Q: The target is a protein-tyrosine-phosphatase from Moraxellaceae: MSEKISVLFVCLGNICRSPTAEGIFISMVEKAGWQDVFKIDSAGTAAHYVGEPPDRRAQKQAKARGYDLSRLRARFISPADFEKFDYVLVMDRRNMREMEKVRQYCRNPKAKLQLFLDYHPVHKGGEVPDPFGGEEKGFELVLDLVEATCENLLKTLLQEKGLTNCGC

The starting binder is a nanobody: QVKLEESGGGLVQAGGSLRLSCAASGSTSSIGAMGWFRQAPGKEREFVADINWLIDITYYADSVKGRFTIYRDNYKNTVYLQMNSLKPEDTAVYYCNAKGAWNNNSYWGQGTQVTVSS

Folding the sequences together gives this model.
Amino acid sequence: MSEKISVLFVCLGNICRSPTAEGIFISMVEKAGWQDVFKIDSAGTAAHYVGEPPDRRAQKQAKARGYDLSRLRARFISPADFEKFDYVLVMDRRNMREMEKVRQYCRNPKAKLQLFLDYHPVHKGGEVPDPFGGEEKGFELVLDLVEATCENLLKTLLQEKGLTNCGC
Amino acid sequence: QVKLEESGGGLVQAGGSLRLSCAASGSTSSIGAMGWFRQAPGKEREFVADINWLIDITYYADSVKGRFTIYRDNYKNTVYLQMNSLKPEDTAVYYCNAKGAWNNNSYWGQGTQVTVSS
Repeated sequence: MSEKISVLFVCLGNICRSPTAEGIFISMVEKAGWQDVFKIDSAGTAAHYVGEPPDRRAQKQAKARGYDLSRLRARFISPADFEKFDYVLVMDRRNMREMEKVRQYCRNPKAKLQLFLDYHPVHKGGEVPDPFGGEEKGFELVLDLVEATCENLLKTLLQEKGLTNCGC
Repeated sequence: QVKLEESGGGLVQAGGSLRLSCAASGSTSSIGAMGWFRQAPGKEREFVADINWLIDITYYADSVKGRFTIYRDNYKNTVYLQMNSLKPEDTAVYYCNAKGAWNNNSYWGQGTQVTVSS
């Protein structure tokens, strides 16, 4: 098989922000017909939610927009992820600093470590706020940011790899 | 396999301090994080604190921030939980937990009782 485009979304717990990004990006890739070209995953910088499904509120709000996160499970970030993935996309600057340290344990890192919102059409350099301790509108803000960013991310990555939908 | 042994629990007066220890043995090179959960009678087990083993970054439950400190011994596969300003609501069995760096495996100790009298 030809080389896949591999993308890893990272947040603190892997129960709110990063699994939302994973689930939405999977859906967009499948809808565009590129599911065989992408490898998509998410992970957390903290280990205490490992094995848990996404936060019920994140699942509810995503489902209302047609995204099913129910089969996703939290996992812990590994230094090996920097060899396995082309892109490691973090939700905020705390995640960035943590991933810079994890990367130092990877012998031959290939992944580009970037802020997730660097792919947002208008909010480059921004952060996705952690909705965990907050209200419903925090989860809606996450969804708005993630949808817009994932849409532009898909377009950007296909263009970078010289892959376009020729179904004109 | 990873085996975890907790120690340091006991009875203490409110406002007092305790230090819990958890020593890991066995296949310890695979550990990515170690930490503590607790379970009071009739309640669900809850997260207390953990530490990312690779990069020494710590996380705390809101209920213990500023009172509890997690740290490790650089020369041992041991994690400590320093518990200060203890309250009766901190009374629980405290379980050490380790998570694998490369998989989803969780390893649990048998627990150590902490009792805080008013």

Where do they meet?

A: The site spans the target's loop residues L12, T45 to H48, V50 and F76 to S78, and helix residues P79, A80, R94, E98, K101, V102 and Y105. All three nanobody CDR loops reach it, as do framework residues F37 and F47. Numbering is sequential along each chain, not an antibody scheme. Nothing is measured in a lab: structures and outcomes alike are computed predictions.

Q: The first round is L54V, in the binder's CDR2. L54 rests on the target's P79, and its backbone hydrogen-bonds to Y105. What happens?

A: Predicted binding is weaker. Valine keeps the hydrogen bond and touches the target's Y105, but loses P79, probably because it is too short.

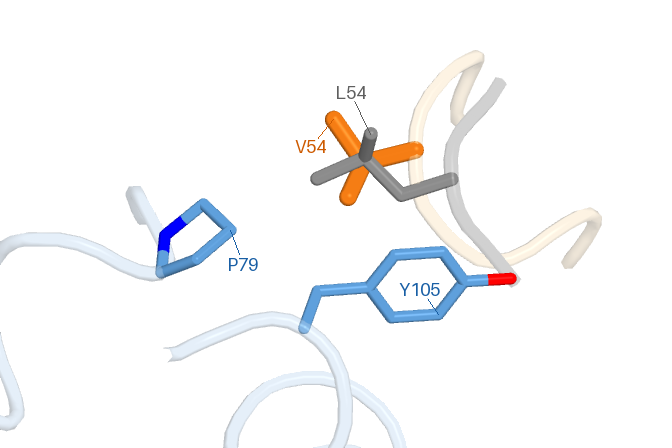
L54V near the target's P79 and Y105, with the old side chain gray, the new one orange and target residues blue. Each close-up shows one of several predicted models, with close polar atoms joined by dashes; the text follows the consensus of the predictions, so the two can differ.

Q: What about I57D, also in CDR2, where isoleucine lies against the target's E98?

A: The prediction is essentially unchanged. Aspartate forms a salt bridge with the target's R94 but sits near the negative E98, so attraction and repulsion may cancel. The binder's N104 also gains a hydrogen bond to the target's F76 backbone.

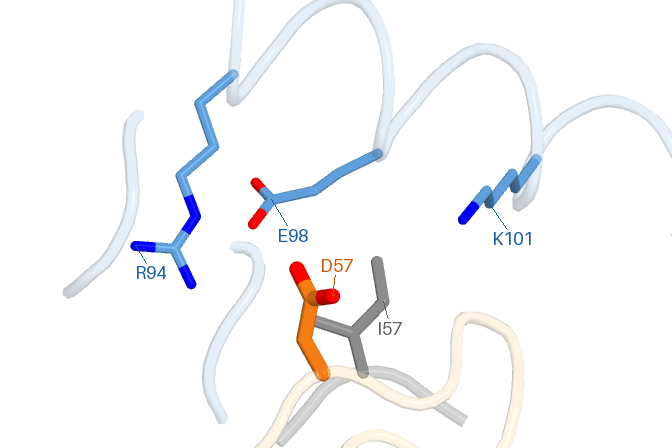
I57D with the target's R94, E98 and K101.

Q: Next is G32N+N104D. G32 in CDR1 grazes the target's F76, and N104 in CDR3 touches its V50.

A: The pair scores far below the starting design. No reliable binding arrangement emerges, so contacts cannot explain it. Replacing glycine may strain the loop, or the new charge may be unwelcome.

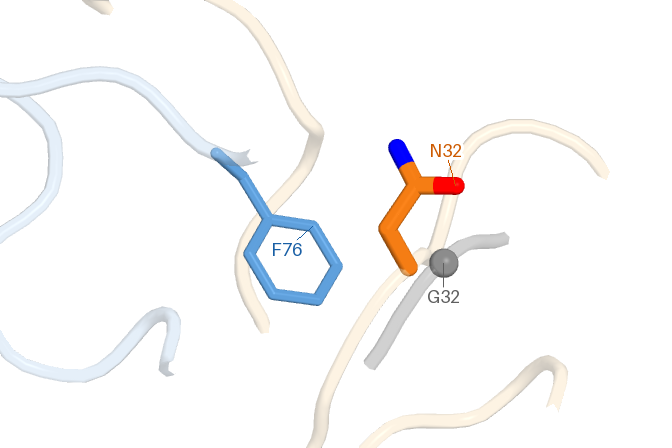
G32N beside the target's F76.

Q: And N52Q+Y59Q, both in CDR2? N52 hydrogen-bonds to the target's T45 backbone and touches F76. Y59 lies against the target's L12, A46, H48 and R94 and hydrogen-bonds to E98.

A: Predicted binding is much weaker, and the nanobody's placement is uncertain. Lengthening a hydrogen-bonding side chain and removing a ring could each be costly.

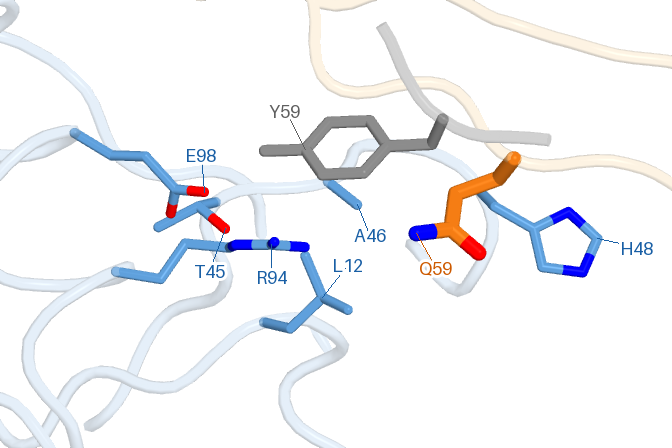
Y59Q among the target's L12, T45, A46, H48, R94 and E98.

Q: How does Y59F fare, removing only the hydroxyl from that same tyrosine?

A: It comes out about level in the prediction. Phenylalanine still meets the target's L12, A46 and H48 while giving up R94 and the hydrogen bond to E98. The hydroxyl appears dispensable.

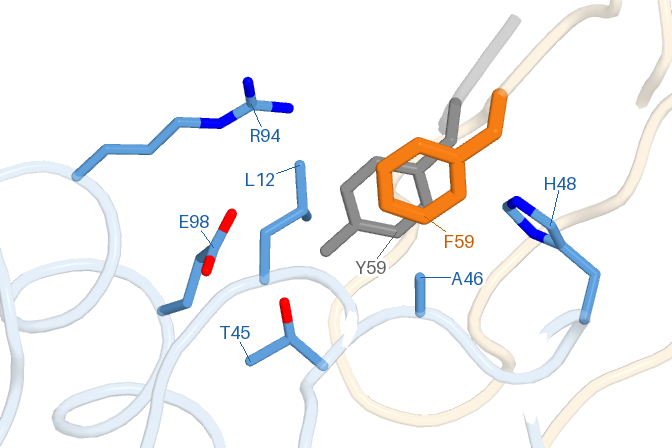
Y59F with the target's L12, T45, A46, H48, R94 and E98.

Q: Then Y59L, putting a branched hydrocarbon where the ring meets the target's L12, A46 and H48?

A: That is expected to reduce affinity sharply, and the complex cannot be modelled with confidence. Since phenylalanine is tolerated, the position seems to need a ring's flat shape and reach, beyond simple hydrophobicity.

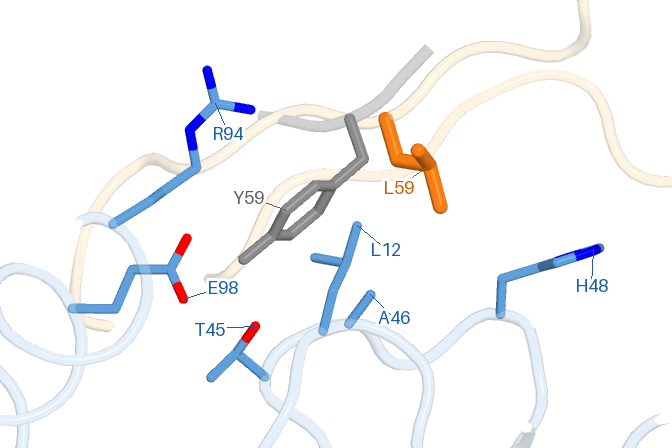
Y59L amid the target's L12, T45, A46, H48, R94 and E98.

Q: Now D50Q+L54F, in CDR2. D50 touches and hydrogen-bonds to the target's H48, while L54 contacts its P79 and Y105.

A: This falls far behind in the prediction, with no dependable structure to inspect. Glutamine may spoil the pairing with histidine, or phenylalanine may crowd its neighbours; the effects cannot be separated.

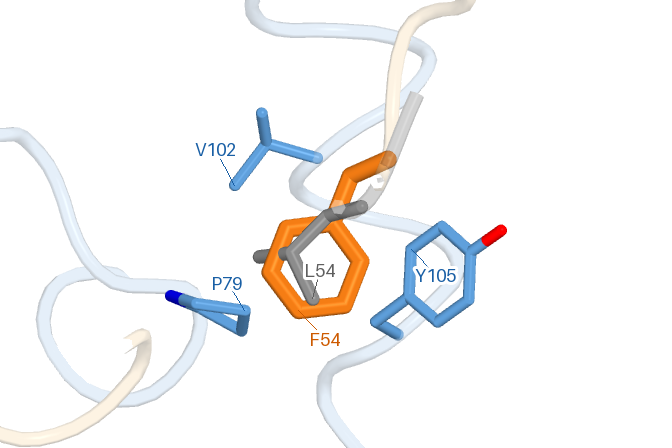
L54F near the target's P79, V102 and Y105.

Q: What of Y59E+A101L? Y59 has its ring against the target's L12, A46 and H48, and A101 in CDR3 brushes the target's F76, I77 and S78.

A: Together they are predicted to diminish binding. E59 keeps the target's H48 and forms a salt bridge with R94, but loses L12 and A46. L101 touches the target's P79 and makes a backbone hydrogen bond to S78. The binder's I55 and I57 lose the target's V102 and E98, respectively. The gains may not repay the missing ring, though neither mutation is isolated.

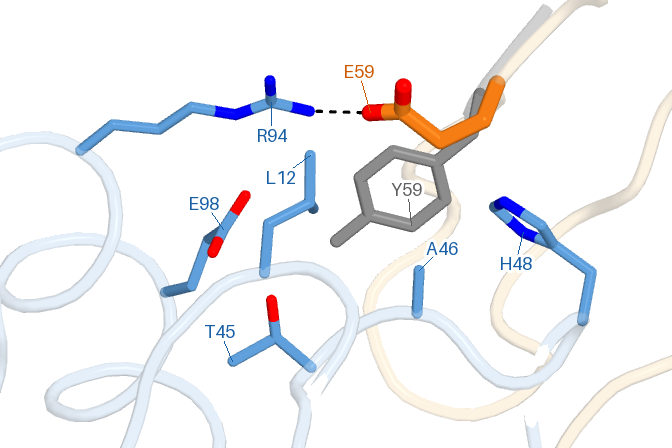
Y59E with the target's L12, T45, A46, H48, R94 and E98.

Q: The next round is K99F, in CDR3, where lysine lies across the target's A47 and V50.

A: Predicted binding is stronger, and K99F is carried forward in the best design so far. Phenylalanine touches the same residues, while the target's V102 now meets the binder's L54 instead of I55. Alanine and valine offer a charge nothing to pair with, so a nonpolar side chain probably suits them better.

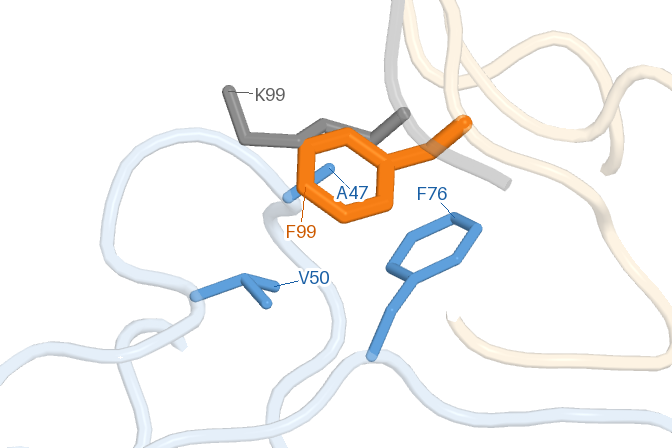
K99F beside the target's A47, V50 and F76.

Q: On that background, N52W+F99L? N52 holds the target's T45 backbone and touches F76, and F99 covers its A47 and V50.

A: It scores below the best design so far. Tryptophan spreads over the target's T45, F76, I77, E98, M99 and V102, and L99 adds F76. The binder's Y59 gains hydrogen bonds, but position 52 loses its own, D50 fits less closely against the target's H48, and L54 loses V102 and its bond to Y105. The bulky ring may displace its neighbours, although both mutations could contribute.

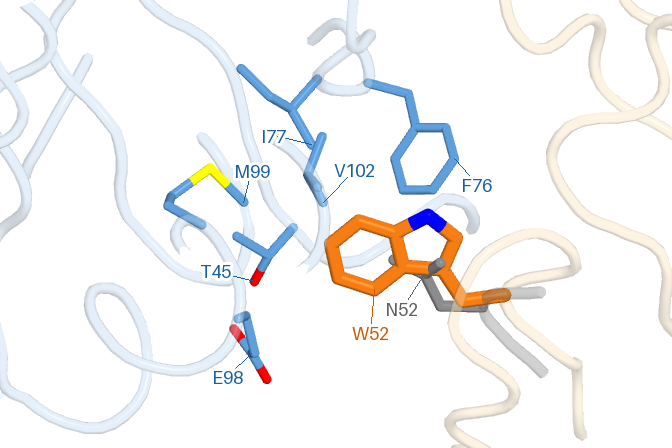
N52W among the target's T45, F76, I77, E98, M99 and V102.

Q: What does G32S do, at the CDR1 glycine that skims the target's F76?

A: It is predicted to diminish binding greatly. Serine also only skims F76, but the surroundings shift. The binder's F99 and A101 gain that ring while A33 loses it, N52 loses its bond to the target's T45, and D50 loosens against H48. Glycine may allow a backbone shape or close fit that even a small side chain disturbs.

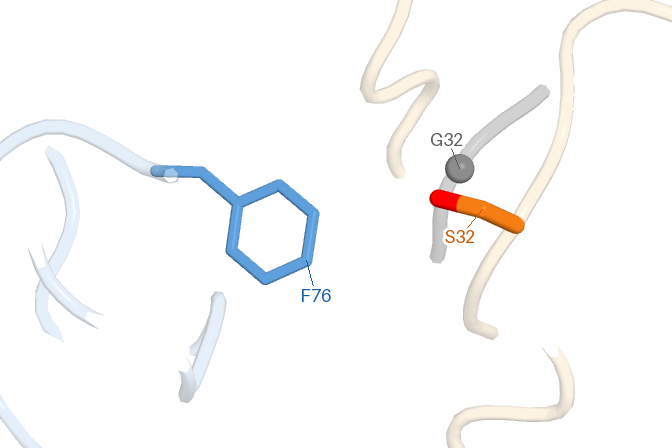
G32S next to the target's F76.

Q: And G32T+N104R? G32 is just within reach of the target's F76, and N104 now has no consistent partner.

A: Predicted binding is far weaker, without a trustworthy placement. Arginine may contribute, but every variant replacing G32 fares badly, which points toward the lost glycine.

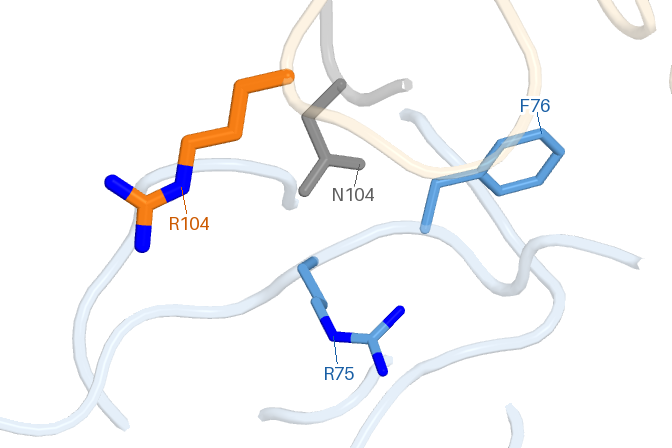
N104R, laid onto the earlier design's pose, near the target's R75 and F76.

Q: Next comes D50T+Y59M. D50 hydrogen-bonds to the target's H48, and Y59 touches its L12, A46 and H48.

A: The pair comes out far behind in the prediction. Threonine hardly reaches H48 and loses the hydrogen bond, while methionine keeps only H48. Both changes thin the contacts around this histidine, and either could account for the drop.

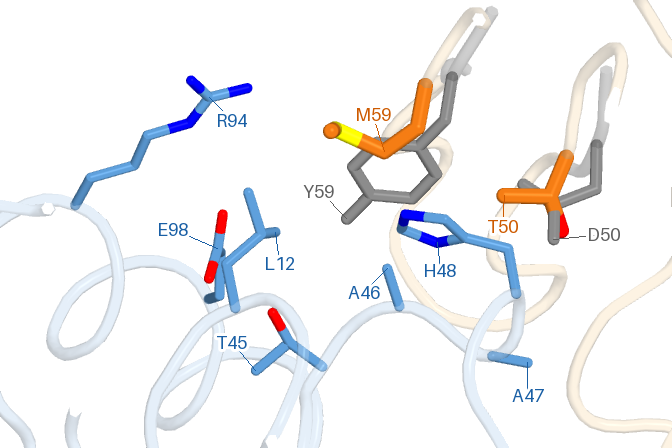
Y59M and D50T with the target's L12, T45, A46, A47, H48, R94 and E98.

Q: How about F99G, at the ring covering the target's A47 and V50?

A: A large reduction in affinity is expected. Glycine makes no lasting contact, and the binder's L54 slips off the target's V102 and Y105. The nonpolar patch is left bare, and added flexibility may also unsettle CDR3.

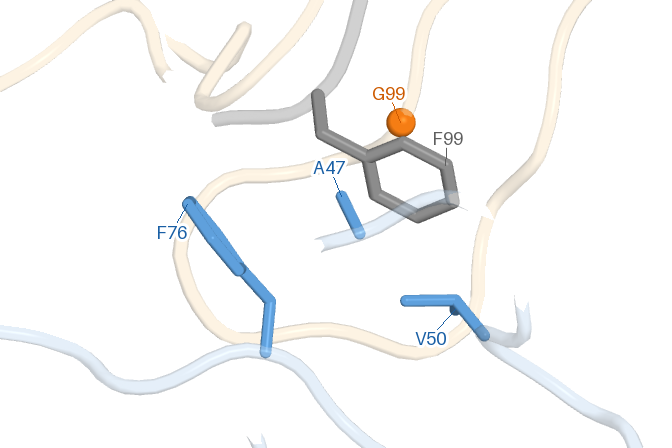
F99G near the target's A47, V50 and F76.

Q: And N104S, at the CDR3 asparagine that lacks a regular target contact?

A: Predicted binding stays about the same. Serine finds no steady partner either, so little seems to be gained or lost.

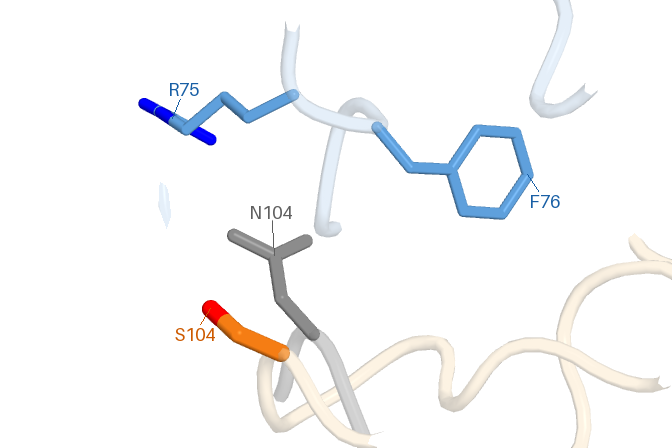
N104S near the target's R75 and F76.

Q: What about F99L alone, again over the target's A47 and V50?

A: It scores roughly even with the best design so far, so phenylalanine stays. Leucine covers both residues and reaches the target's F76, whose backbone gains a hydrogen bond from the binder's N104, while D50 loosens against H48. Nonpolar bulk seems sufficient here, which also suggests that N52W drives the setback in N52W+F99L.

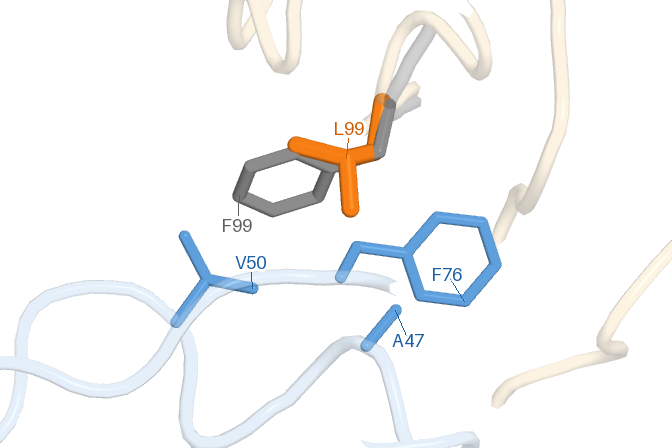
F99L with the target's A47, V50 and F76.

Q: Now I57T+N104Q. I57 sits against the target's E98, and N104 has no stable contact.

A: This is expected to enhance affinity, and both mutations are kept. T57 only lightly touches the target's R94 and E98. Q104 hydrogen-bonds to the target's F76 backbone, and the binder's F99 and A101 settle against F76. Threonine may suit its charged neighbours, and glutamine's reach may steady CDR3. Neither earns the credit alone, especially as N104 makes a similar bond in variants with no predicted gain.

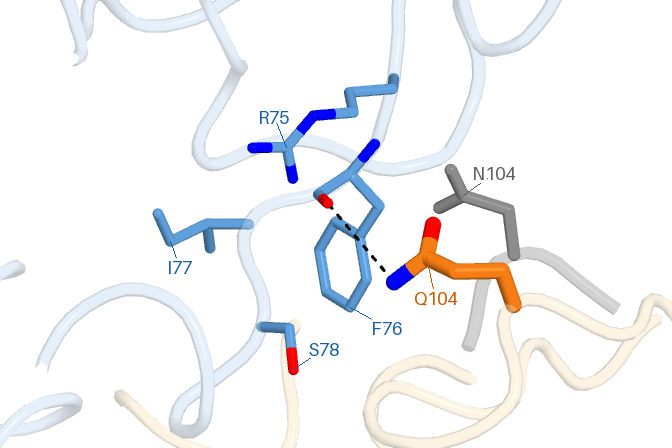
N104Q with the target's R75, F76, I77 and S78.

Q: Which design is best overall?

A: I57T+K99F+N104Q, which scores far above the start, though its predicted interface is only moderately confident: QVKLEESGGGLVQAGGSLRLSCAASGSTSSIGAMGWFRQAPGKEREFVADINWLIDTTYYADSVKGRFTIYRDNYKNTVYLQMNSLKPEDTAVYYCNAFGAWNQNSYWGQGTQVTVSS

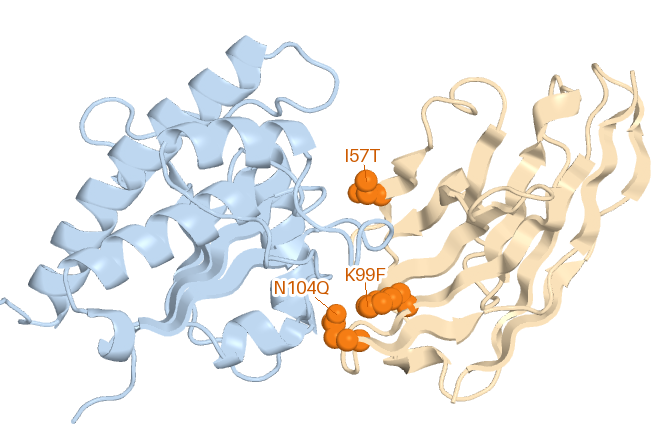
The whole final complex, with the target pale blue, the binder pale orange and side chains that differ from the start as orange spheres.

Q: So what does this target want from a binder?

A: The predictions favor nonpolar cover for the target's A47, V50 and F76, with phenylalanine or leucine at binder position 99 rather than lysine or glycine. They favor an aromatic ring, tyrosine or phenylalanine, at 59 against the target's L12, A46 and H48.

The binder's F37, F47 and D50 also surround that histidine, and N52 bonds to the target's T45 backbone. Keeping D50 and N52 looks prudent, although they are only replaced in paired mutations. Leucine at 54 is preferred to valine and, with I55 and W102, covers the target's helical residues. Positions 57 and 104 tolerate some polar substitutions, with threonine and glutamine favored as a pair.

The predictions argue against replacing G32, removing the ring at 59 or putting tryptophan at 52, and neither salt bridge to the target's R94 comes with a net predicted gain.